# Nanobody mutations against a ubiquitin-like domain

A histidine, set on a β-strand among hydrophobic side chains and lysines, is the most distinctive residue of this site. The target is a ubiquitin-like domain-containing protein from Tetrapoda, and the binder is a nanobody. All structures and binding effects described here are computed, not measured.

Target sequence: MEVVEVVELSGAETRPQIRVTVKTPKDKEEIVICNRASVKEFKEEISRRVKVQQDQLVLIFAGKILKDGDTLNQHGIKAGLTVHLVIKTPQKAQDPMATPTSPPSPPDSASAPSTTPASPAAPAQS

Starting nanobody: EVQLVESGGGLVQAGGFLRLSCELRGSSFRALSVAWFRQAPGKEREFVAGMNYKTEYAEFVKGRFTISRDNAKSTVYLQMSSLKPEDTAIYFCARSDYYIPIDEPDWFVYWGRGTQVTVSS

Predicted structure:
Amino acid sequence: MEVVEVVELSGAETRPQIRVTVKTPKDKEEIVICNRASVKEFKEEISRRVKVQQDQLVLIFAGKILKDGDTLNQHGIKAGLTVHLVIKTPQKAQDPMATPTSPPSPPDSASAPSTTPASPAAPAQS
Amino acid sequence: EVQLVESGGGLVQAGGFLRLSCELRGSSFRALSVAWFRQAPGKEREFVAGMNYKTEYAEFVKGRFTISRDNAKSTVYLQMSSLKPEDTAIYFCARSDYYIPIDEPDWFVYWGRGTQVTVSS
């Protein structure tokens, strides 16, 4: 929303907040965060808002994937700019597994396979 | 290391055709989104055609261009026909290893250096 271009006051007495748009393929979110925050901290805030674990978040800005150890300032991310978010699509349903309500029963149907004859199918020969 | 190498550009008369190629080097099976963009001098890069789980074309294409992909050759193609002078631009191939909106260049991380297409009137 609003650009919080705070004139850095004399001395570091305040930590300016910036409003950054985080755009997914379908939606966008406005995230308010300290302008000196790390990418990791930014991912933490995004994770809370979109209810997705941080390791599923891929942030893209200015043609680069942002790394956790970087800072927003390091990449020139300022108020009013847009960071693109990709949420990794799991092969399995990747709802945030924040509620592990089901006991994780191992699939015991795999119990026989260790004695399954090794498939002798030749690997792709080169 | 991911690398995209475009080829197939050149000088062609209006009404002609070209086929651009983009070799997807580096684990091409991971390239879930691929697209062609173009940039004329002094203009912003604009979407031409792309593929993710579906195929999309810019409106100005109007059936003149076809994107295709040959996974065995790790190559993406742009077949261009009925070329017009306004199609003159550097054509860039772009790749993402994620499904992304393919018509927005800011989503792409990997880009080729581009291949020049010049259409003379």

Residues are numbered sequentially along each chain, not by an antibody scheme. The starting nanobody meets the target through CDR3: Tyr98, Pro101, Trp107 and Val109 provide packing, and Glu104 forms a salt bridge. Each design is built on and compared with the template, the best design so far.

## 1. Asp106Gly

Asp106Gly in CDR3 is predicted to be harmless, with no real gain. The nanobody adopts a different pose, but glycine, like aspartate, only grazes target Ile60 and His84. The acidic side chain appears to contribute little, and the template stays unchanged.

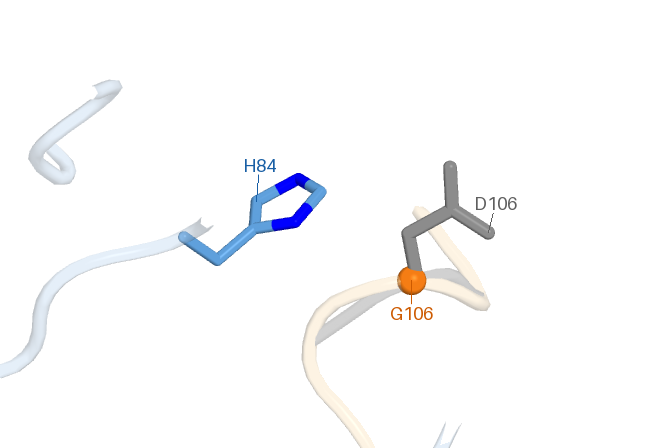
Asp106Gly beside target His84, with the old side chain in gray, the new residue in orange and the target in blue. Dashes in these pictures mark polar contacts in a single prediction; the description keeps to bonds found in a majority of the models.

## 2. Trp107His

Trp107His in CDR3 is predicted to be very harmful. Tryptophan spreads across target Lys23, Thr24, Pro25, His84, Leu85 and Val86, whereas the mutant has no reliable binding mode. A smaller, more polar ring probably covers this patch poorly.

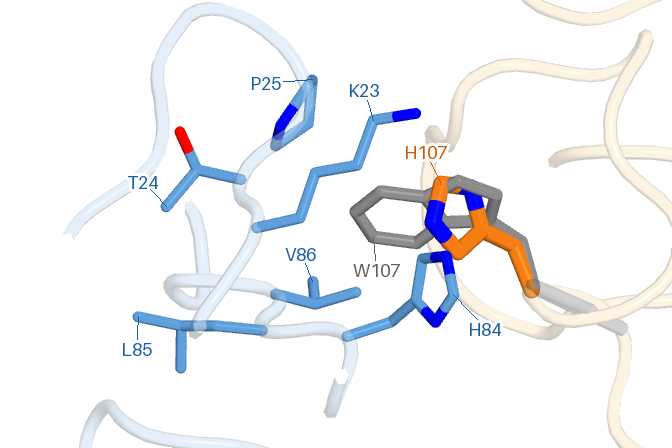
Trp107His laid onto the template's pose, near target Lys23, Pro25, His84 and Val86.

## 3. Phe108Leu and Val109Pro

Together, these CDR3 mutations are predicted to be harmful. In the template, Phe108 brushes target Gly63 and Val109 rests against target Ile60 and Ile65. The mutant cannot be placed with confidence. Proline may distort the backbone at this hydrophobic contact, although neither mutation is tested alone.

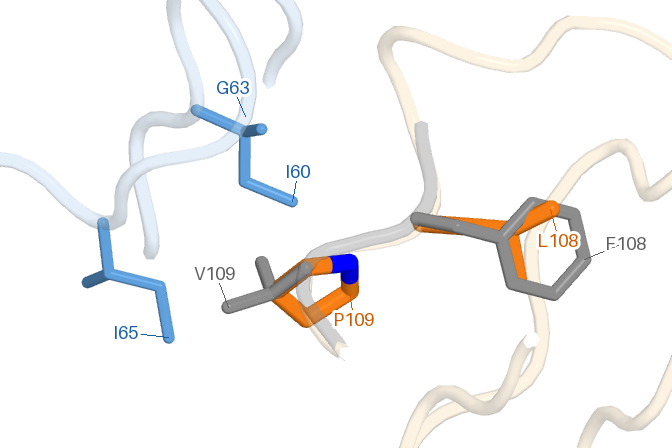
Phe108Leu and Val109Pro laid onto the template's pose, with target Ile60, Gly63 and Ile65.

## 4. Tyr98Thr, Pro101Tyr and Glu104Gln

The predicted effect of this CDR3 trio is very harmful, and no dependable pose emerges. It removes the ring lying against target Val58, Val86 and Lys88, the proline touching target Pro25, and the charge paired with target Lys23. Any of these losses could be responsible.

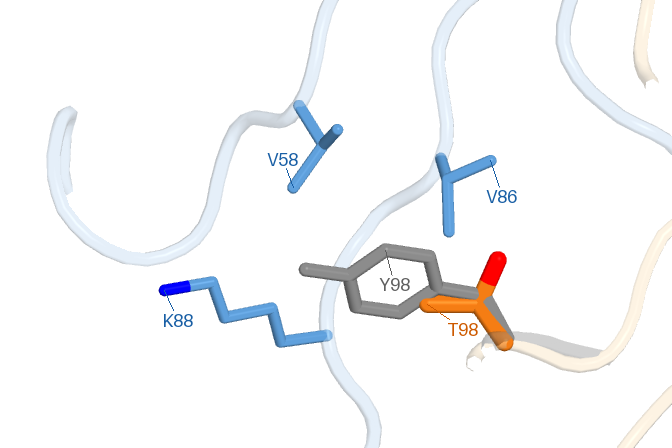
Tyr98Thr laid onto the template's pose, with target Val58, Val86 and Lys88.

## 5. Leu32Asn and Asp106Gly

Combining Leu32Asn in CDR1 with Asp106Gly is predicted to be helpful. The pose shifts, and the Gly106 backbone forms a hydrogen bond to target His84. Position 32 has no lasting target contact before or after. Because glycine alone gives no gain in design 1, Asn32 may act indirectly or jointly with it. Both mutations enter the template.

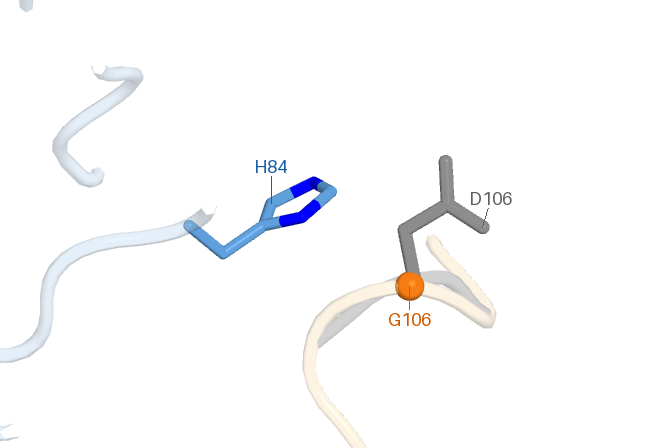
Asp106Gly beside target His84, with the old binder laid onto the new pose.

## 6. Thr55Pro and Glu104Asn

Thr55Pro in CDR2 with Glu104Asn in CDR3 is predicted to be harmful, leaving the pose uncertain. Thr55 has no stable target contact, while Glu104 pairs with target Lys23. Neutral asparagine cannot form that salt bridge, which is a likely cause, though proline could also disturb CDR2.

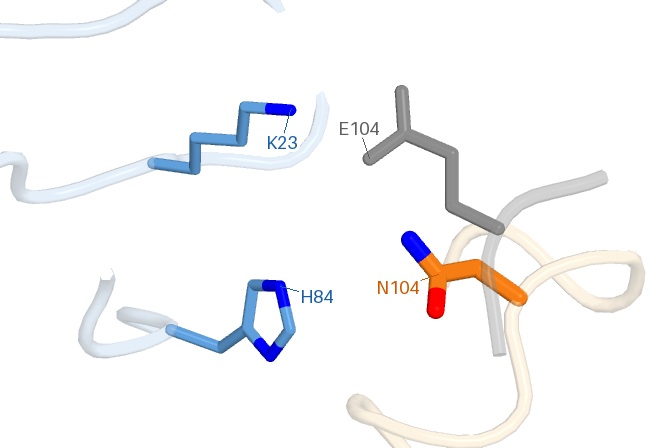
Glu104Asn near target Lys23 and His84.

## 7. Trp107Phe

Trp107Phe is predicted to be harmless, leaving binding about level. In a shifted pose, phenylalanine retains target Thr24, Pro25, His84 and Val86 but gives up Lys23 and Leu85, while binder Glu104 now lies against Lys23. Compared with histidine in design 2, this suggests that a nonpolar ring matters more than tryptophan's full size. The template keeps Trp107.

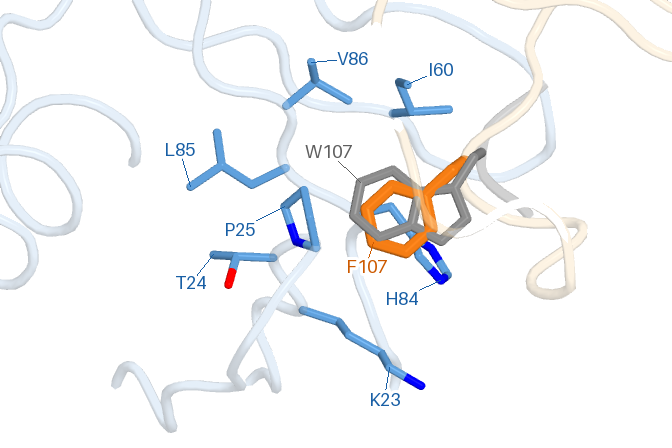
Trp107Phe among target Lys23, Thr24, Pro25, His84, Leu85 and Val86.

## 8. Tyr53Arg, Glu104Asp and Trp107Phe

These mutations, the first in CDR2 and the others in CDR3, are predicted to be very helpful. Asp104 keeps the salt bridge to target Lys23 and also presses against target His84 and hydrogen-bonds to it. In the shifted pose, Phe107 holds the tryptophan's contacts except target Leu85, and binder Ile100 reaches target Val86. Position 53 makes no steady contact as either residue.

The shorter acid plausibly fits better between the lysine and the histidine, but no design isolates it. All three mutations are carried forward.

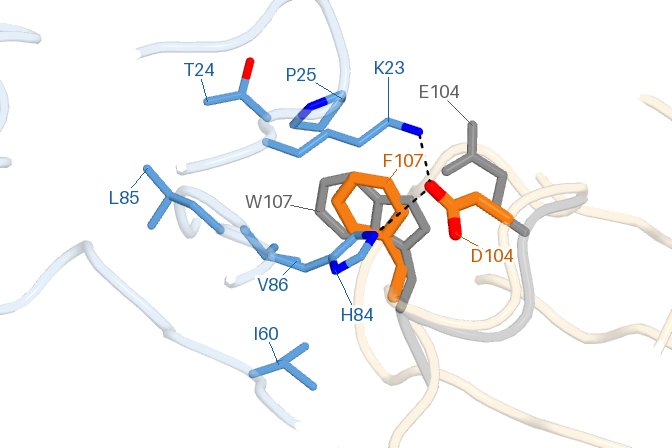
Glu104Asp and Trp107Phe with target Lys23, Pro25, His84 and Val86.

## 9. Ile102Pro

Ile102Pro in CDR3 is predicted to be helpful and joins the template. Neither residue consistently touches the target. As the pose shifts, binder Ile100 loses its packing against target Val86, and binder Phe107 loses target Lys23. The contacts do not explain the gain, but proline may stiffen the loop in a favorable shape.

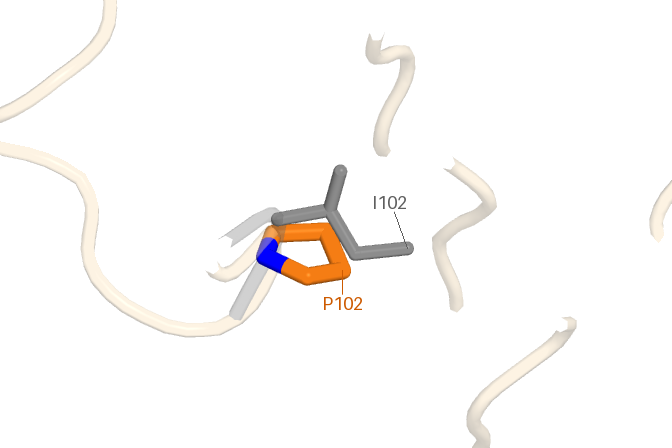
Ile102Pro, with no target residue close enough to be drawn.

## 10. Tyr98Ile, Ile100Val and Asp104Tyr

This set of CDR3 mutations is predicted to be very harmful. Ile100 only skims target Val86, so the likelier causes are losing the Tyr98 ring and replacing the acid that engages target Lys23 and His84 with a bulky neutral residue. No trustworthy pose is available to distinguish them.

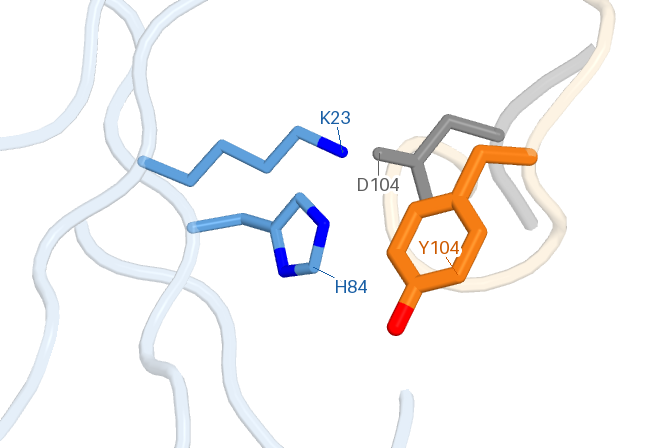
Asp104Tyr laid onto the template's pose, near target Lys23 and His84.

## 11. Asp104Gln and Gly106Asn

The prediction for this pair is very harmful. Gln104 loses both the salt bridge and the hydrogen bond, and merely brushes target Lys23 and Pro25. In the template, Gly106 now only grazes target Ile60 and His84, whereas Asn106 leans on His84. Binder Ile100 also regains target Val86. The added packing apparently fails to replace the polar contacts, and Asn106 may carry its own cost.

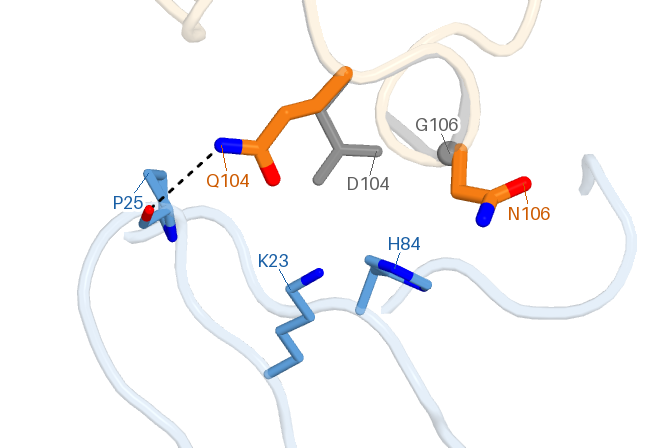
Asp104Gln and Gly106Asn with target Lys23, Pro25 and His84.

## 12. Gly106Gln

On its own, Gly106Gln is predicted to be very harmful. Glutamine settles against target His84, and the nanobody takes a different pose. Although the starting design tolerates aspartate here, the present loop may need glycine's small size or backbone freedom. Extra contact does not necessarily improve predicted binding.

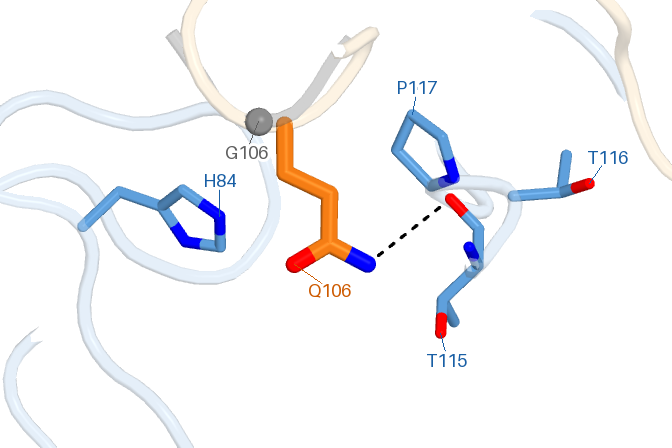
Gly106Gln with target His84, Thr115, Thr116 and Pro117.

## 13. Tyr98His, Gly106Asn and Phe107Trp

Jointly, these mutations are predicted to be very harmful. His98 keeps target Val86 and Lys88 but loses Val58, Asn106 lies against target His84, and Trp107 recovers target Lys23 and Leu85. Since tryptophan and phenylalanine perform alike in design 7, positions 98 and 106 are the stronger suspects.

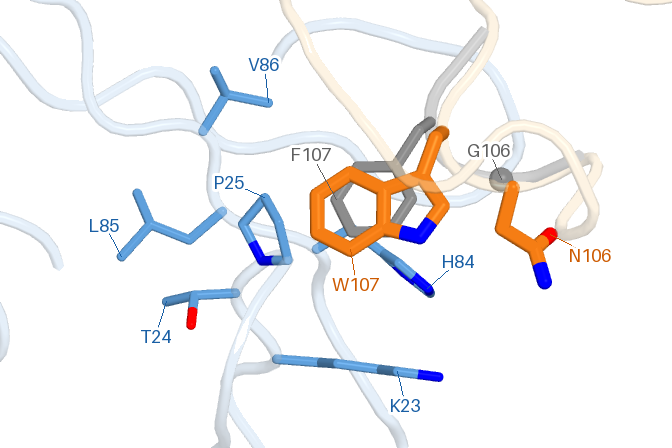
Gly106Asn and Phe107Trp with target Lys23, Pro25, His84, Leu85 and Val86.

## 14. Gly106Asn and Val109His

Gly106Asn with Val109His is also predicted to be very harmful. Valine contacts target Ile60, Gly63 and Ile65, but histidine retains only Ile65. Asn106 again meets target His84, and binder Ile100 gains target Val86. A polar ring probably suits the isoleucines poorly, though its effect cannot be separated from that of Asn106.

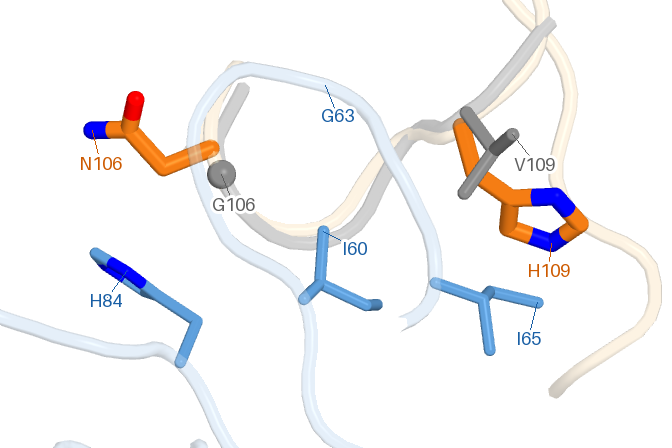
Gly106Asn and Val109His with target Ile60, Gly63, Ile65 and His84.

## 15. Pro101Leu, Phe107Asn and Val109Trp

These CDR3 mutations are predicted to be very harmful and yield no convincing pose. They replace the proline touching target Pro25, remove the ring covering target Thr24, Pro25, His84 and Val86, and add bulk beside target Ile60 and Ile65. Losing the ring would agree with design 2, but each change may contribute.

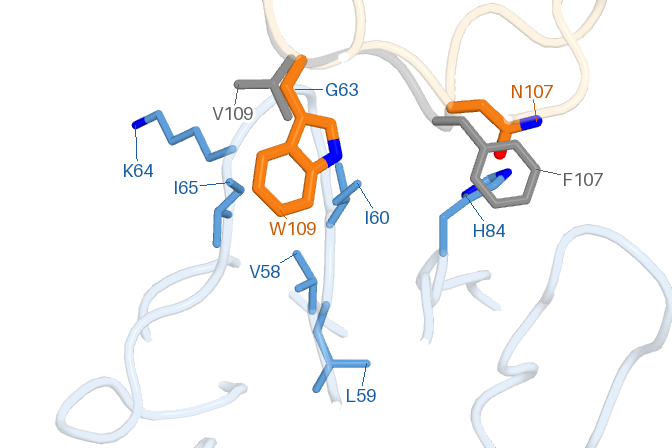
Phe107Asn and Val109Trp laid onto the template's pose, with target Val58, Ile60, Ile65 and His84.

## What the target wants from a binder

Design 9 is the best overall, carrying Leu32Asn, Tyr53Arg, Ile102Pro, Glu104Asp, Asp106Gly and Trp107Phe. Its predicted binding is far better than that of the starting nanobody, and its interface is modelled with confidence.

Final nanobody: EVQLVESGGGLVQAGGFLRLSCELRGSSFRANSVAWFRQAPGKEREFVAGMNRKTEYAEFVKGRFTISRDNAKSTVYLQMSSLKPEDTAIYFCARSDYYIPPDDPGFFVYWGRGTQVTVSS

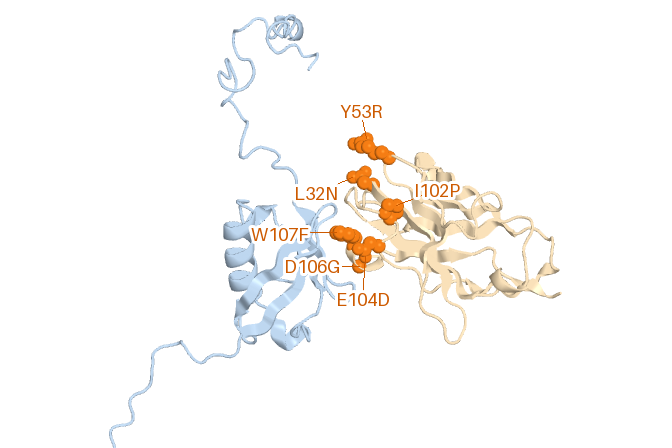
The final complex, with the target in pale blue, the binder in pale orange and side chains that differ from the start as orange spheres.

The predictions favor a CDR3 that combines hydrophobic packing with a well-placed acid. Binder position 107 calls for phenylalanine or tryptophan over target Thr24, Pro25, His84 and Val86. Position 104 favors a carboxylate at target Lys23, with aspartate also engaging His84. Binder Tyr98 covers target Val58, Val86 and Lys88, Pro101 meets target Pro25, and compact Val109 fits target Ile60, Gly63 and Ile65. Proline at 102 and glycine at 106 appear to support the loop's shape.

The predictions disfavor polar residues at 107, neutral residues at 104, and glutamine or probably asparagine at 106. Replacing Tyr98, Pro101 or Val109 also fares poorly, although that evidence, like the case against neutral residues at 104, comes only from combined mutations.